Minibinder variants against a Streptosporangiales monooxygenase

The target was a monooxygenase from Streptosporangiales, or possibly one domain of it. Its site comprised a strand that paired with the binder's third strand, a neighbouring strand and nearby loops. All structures and binding outcomes here were computed, not measured.

Target sequence: MTDTLPDRTVDADGFRRALAVHPAGVVVITALSEGLPVGLTATSFCSVSLEPPLVSFYVDRSSSTWPSLRTADHFAVNMLAGDQADVAARFARKGIDRFAEPTRWRPGPLGAPLLQDVSAHLICLPYETREVGDHILVVGLVAEANVRGPARPLLYHSGRFGRFVAQA

Starting binder sequence: MNLDDAKSYTIKVWKTPEGFLILSITYFFEDGDIKTRNYFIYRDGKPVWTMEEYLKEVPKFIRKPVEEAEKKVEELLK

Each mutant was made from and compared with the working design, the best one up to that point.

1. Leucine was put in place of Ile41, a third-strand residue that rested against target Leu141. Predicted binding was diminished, and isoleucine stayed. The mutant could not be placed reliably on the target. Since the two side chains are equal in size, the position of the branch may have mattered.

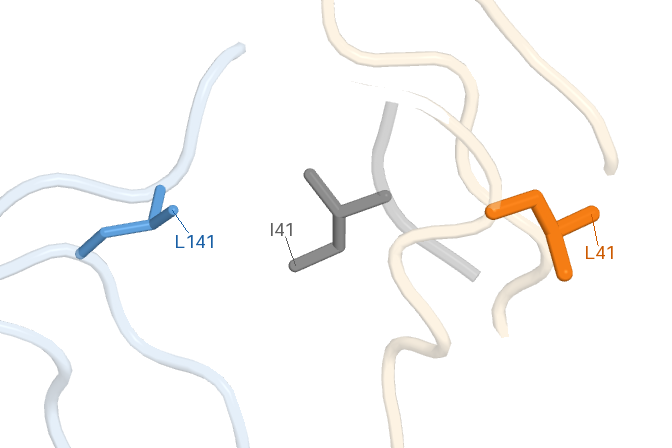
Leucine (orange) in place of Ile41 (gray), overlaid on the earlier pose, with target Leu141 in blue. These views use one predicted model apiece and draw its polar contacts as dashes; only those that persist from model to model count as bonds in the text.

2. This mutant had aspartate in place of Phe20, lysine in place of Arg37 and glutamate in place of Lys60. Second-strand Phe20 had covered target Pro52 and Tyr127, third-strand Arg37 had bonded to target Glu144 and Asn146, and helical Lys60 had no lasting contact. The predicted consequence was far worse binding, and nothing was kept. No dependable pose emerged. Trading a packed ring for a charge was a plausible cause, though not isolated.

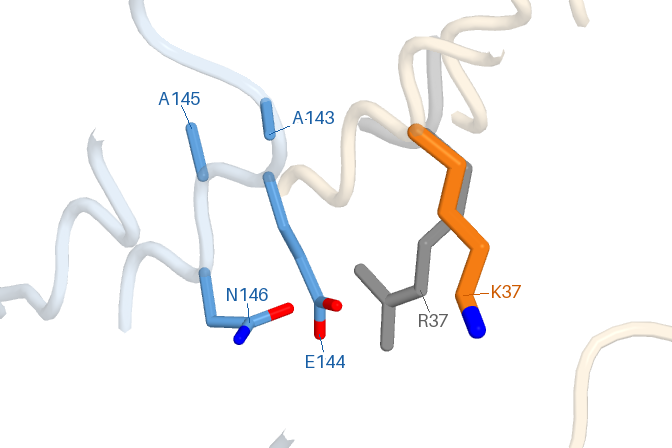
Lysine in place of Arg37, beside target Ala143 to Asn146.

3. Lysine went in place of Thr16, which lay on the first strand against target Glu51 and Pro52. Following this substitution, the binder was predicted to bind far more weakly, so threonine remained. The pose was uncertain, but crowding by the long side chain may have outweighed any attraction to the glutamate.

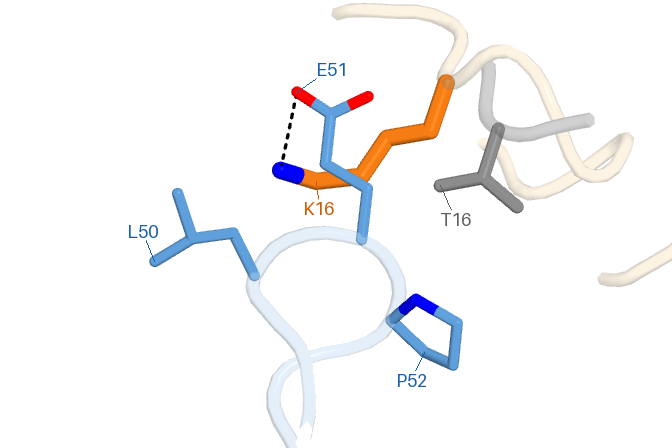
Lysine in place of Thr16, beside target Leu50, Glu51 and Pro52.

4. Aspartate was tried in place of Val48, a loop residue that grazed target Leu125 and Leu141. With it on the binder, computed binding was sharply down against the working design, which stood. No trustworthy pose resulted; a charge beside two leucines was probably costly.

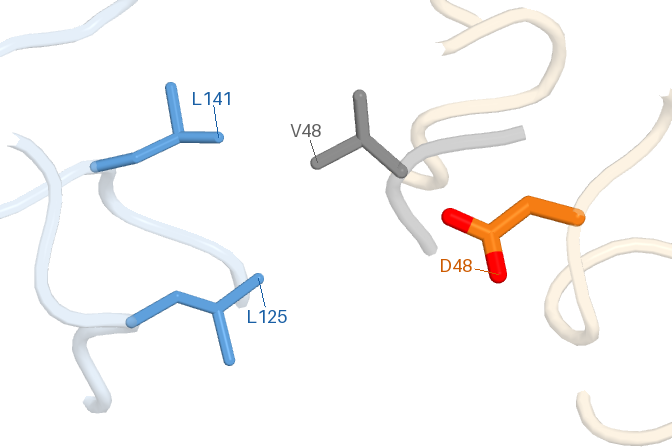
Aspartate in place of Val48, overlaid on the earlier pose near target Leu125 and Leu141.

5. Isoleucine was put in place of Thr36, whose third-strand backbone hydrogen-bonded to that of target Ala145. Due to this substitution, the modelled interaction was greatly reinforced, and the mutant became the working design. Ile36 kept the bond and also packed against the alanine, probably shielding the strand pairing from water. Binder Lys35 gained a salt bridge to target Glu144 and a hydrogen bond to target Asn146, while binder Arg37 lost its packing on the former and its bond to the latter.

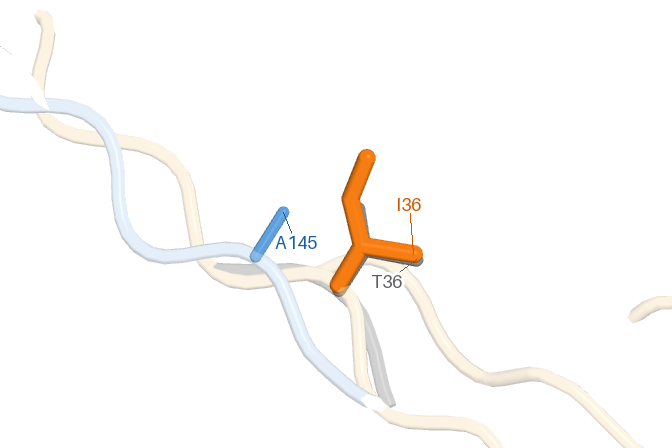
Isoleucine in place of Thr36, beside target Ala145.

6. This mutant carried tyrosine in place of first-strand Trp14, which had leaned on target Glu51, and valine in place of second-strand Leu21, which had no regular contact. The pair left the binder with tighter predicted binding and was carried forward. Tyr14 still met the glutamate. Binder Ile22 gained packing on target Pro52, and binder Arg37 packed on target Glu144 and bonded to the target's Ala145 backbone. The binder lost its Lys35 salt bridge and the contacts of Ile41 and Trp49 with target Leu141 and Leu110, respectively. Smaller side chains may have let the sheet settle differently, but neither substitution was tested alone.

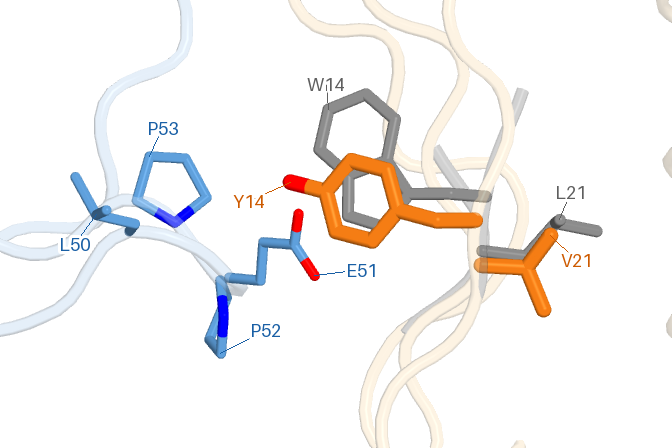
Tyrosine in place of Trp14 and valine in place of Leu21, with target Leu50 to Pro53.

7. Histidine went in place of Thr16, leucine in place of Gly32 and asparagine in place of Arg37. The threonine had touched target Glu51 and Pro52, the glycine had brushed target Gly149, and the arginine had engaged target Glu144, Ala145 and Asn146. Predicted binding was greatly diminished, and the mutant was dropped. Its pose was unreliable; bulk at position 16 and lost charge at 37 were both possible causes.

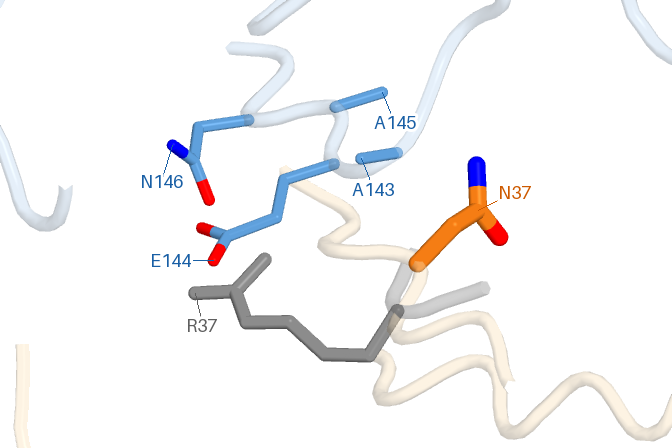
Asparagine in place of Arg37, overlaid on the earlier pose beside target Ala143 to Asn146.

8. Valine was put in place of Ile22, serine in place of Arg37 and methionine in place of Lys56. Ile22 had rested on target Pro52, Arg37 had held target Glu144 to Asn146, and helical Lys56 had no stable contact. In consequence, modelled binding worsened greatly, and none was retained. No pose was convincing. Serine could not supply the salt bridge, though the shorter valine may also have contributed.

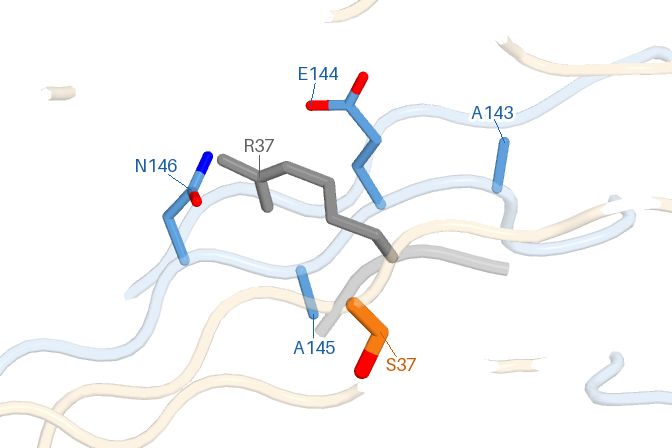
Serine in place of Arg37, overlaid on the earlier pose beside target Ala143 to Asn146.

9. Tyrosine was tried in place of third-strand Arg43, which had bonded to the backbone of target Pro126 and lain against target Leu141. Following this substitution, predicted binding was about as strong as before, and arginine stayed. Tyr43 made no lasting contact. Binder Phe20 and Phe40 lost packing on target leucines while binder Ile41 and Trp49 gained some, perhaps in compensation.

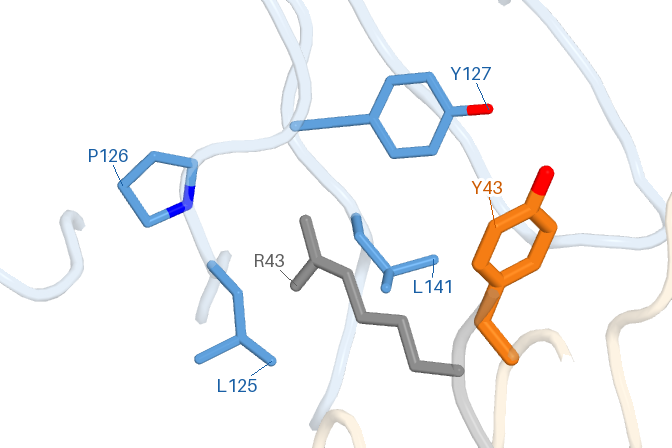
Tyrosine in place of Arg43, with target Leu125, Pro126, Tyr127 and Leu141.

10. This mutant had alanine in place of Thr16, asparagine in place of Asp31 and valine in place of Tyr54. Thr16 had met target Glu51 and Pro52, loop residue Asp31 had skimmed target Gly149, and helical Tyr54 had no persistent contact. With these on the binder, computed binding was up, and all three joined the working design. Ala16 and Asn31 kept their predecessors' contacts, and binder Glu18 gained a hydrogen bond to target Tyr127. The small alanine may have allowed a closer approach, although its share was not isolated.

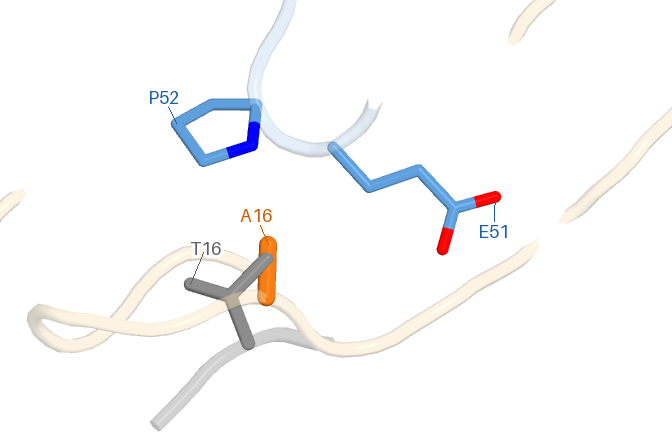
Alanine in place of Thr16, beside target Glu51 and Pro52.

11. Valine went in place of Ile36, which had both bonded to and packed against target Ala145. The modelled interaction was essentially undisturbed, and isoleucine remained. Valine made the same contacts, suggesting that either branched nonpolar side chain sufficed.

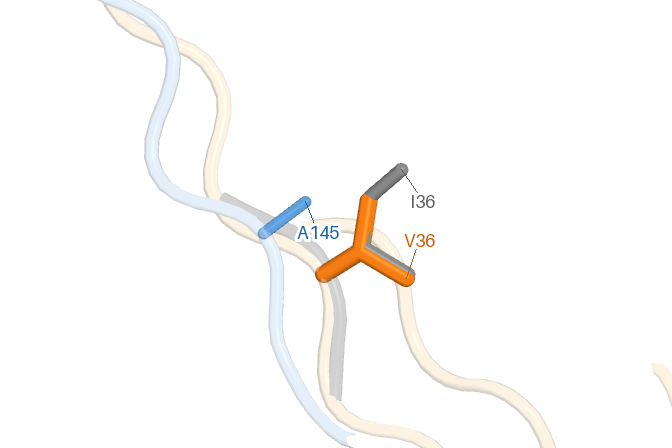
Valine in place of Ile36, beside target Ala145.

12. Glutamate was put in place of Tyr14, methionine in place of Asp33 and lysine in place of Arg43. Tyr14 had touched target Glu51, Asp33 had bonded to the backbone of target Gly149, and Arg43 had met target Pro126 and Leu141. Together they left expected binding far weaker and were discarded. The pose was unresolved. Repulsion between the glutamates and loss of the aspartate's hydrogen bond were plausible but inseparable causes.

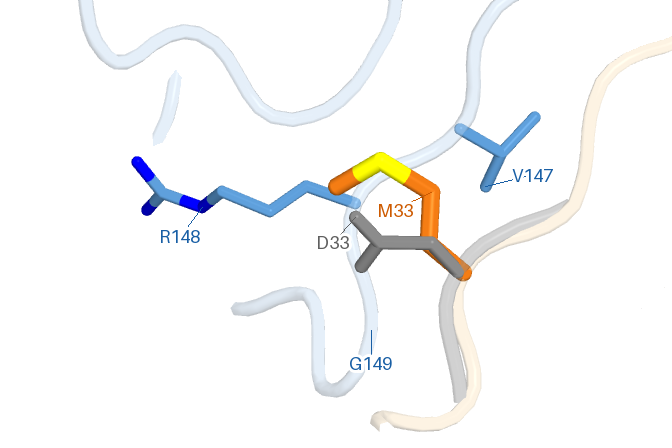
Methionine in place of Asp33, overlaid on the earlier pose beside target Val147, Arg148 and Gly149.

13. Histidine went in place of Ala16, which had sat against target Glu51 and Pro52, and arginine in place of Lys35, which had lain along target Asn146. Predicted binding was diminished, and neither was kept. Arg35 retained its contact, whereas His16 left target Glu51, stayed on Pro52, and packed against and hydrogen-bonded to target Tyr127. Its bulk probably cost more than those contacts repaid, though arginine could have contributed.

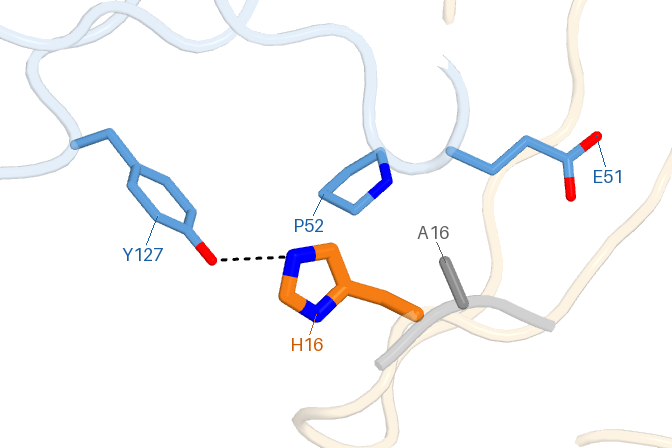
Histidine in place of Ala16, with target Glu51, Pro52 and Tyr127.

14. This mutant carried asparagine in place of Glu18 and tyrosine in place of both Phe29 and Trp49. Only loop residue Glu18 had a steady contact, its hydrogen bond to target Tyr127. The predicted result was that binding held, and the working design stood. Asn18 made the same bond, which apparently needed no charge, and neither tyrosine engaged the target consistently.

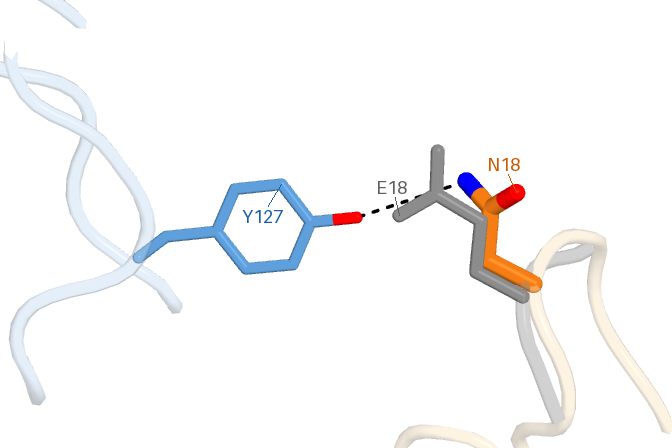
Asparagine in place of Glu18, beside target Tyr127.

15. Along the third strand, aspartate went in place of Gly32, threonine in place of Ile34 and lysine in place of Arg37. Gly32 had grazed target Gly149, Ile34 had paired with the backbone of target Val147, and Arg37 had engaged target Glu144 to Asn146. Following these substitutions, computed binding was about as strong as before, and none was adopted. Asp32 and Thr34 preserved the old contacts. Lys37 lost the hydrogen bonds but kept the packing and salt bridge with target Glu144, suggesting that these mattered more.

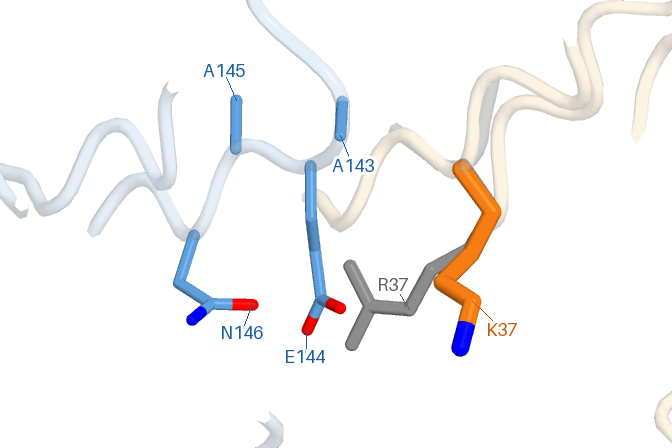
Lysine in place of Arg37, with target Ala143 to Asn146.

16. Threonine was put in place of Ala16, aspartate in place of Phe20 and lysine in place of Arg43. Ala16 had touched target Glu51 and Pro52, Phe20 had covered target Pro52, Tyr127 and Leu141, and Arg43 had met target Pro126 and Leu141. Predicted binding was down against the working design, which was retained. Thr16 touched only target Pro52, Lys43 only target Leu141, and Asp20 nothing steadily. Losing the ring from that nonpolar patch was the likeliest cause, though it was not tested alone.

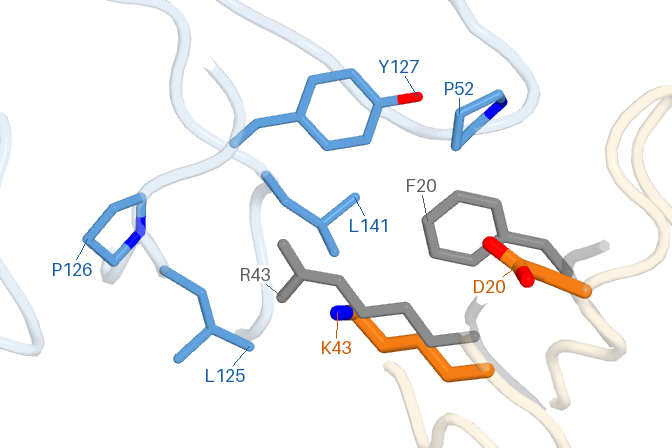
Lysine in place of Arg43 and aspartate in place of Phe20, with target Pro52, Leu125 to Tyr127 and Leu141.

The best design overall was mutant 10, predicted to bind far better than the start. It carried Tyr14, Ala16, Val21, Asn31, Ile36 and Val54.

Final binder sequence: MNLDDAKSYTIKVYKAPEGFVILSITYFFENGDIKIRNYFIYRDGKPVWTMEEVLKEVPKFIRKPVEEAEKKVEELLK

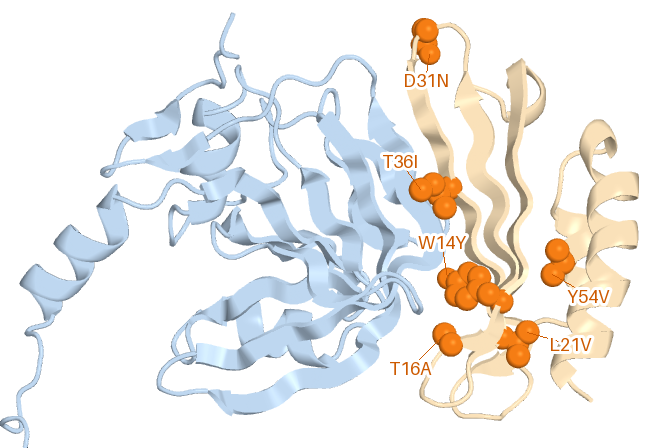
The final complex, with the target pale blue, the binder pale orange and side chains that differ from the start as orange spheres.

The predictions favored a binder strand whose positions 34, 36 and 38 paired with the backbone of target Val147, Ala145 and Ala143. The clearest preference was for isoleucine or valine over threonine at binder position 36, and arginine or lysine at 37 suited target Glu144. The best design also set Phe20, Ile22 and Phe40 against the target's nonpolar surface, Tyr14 and a small Ala16 against the target's Glu51 loop, and Lys12 in a salt bridge to that glutamate. Polar side chains at binder positions 18 and 33 bonded to target Tyr127 and Gly149, while Arg43 appeared replaceable. On the binder, the predictions disfavored lysine at 16, leucine at 41 and aspartate at 48. Less certainly, because the evidence came from combined substitutions, they disfavored histidine at 16, acids at 14 or 20, methionine at 33 and short neutral side chains at 37.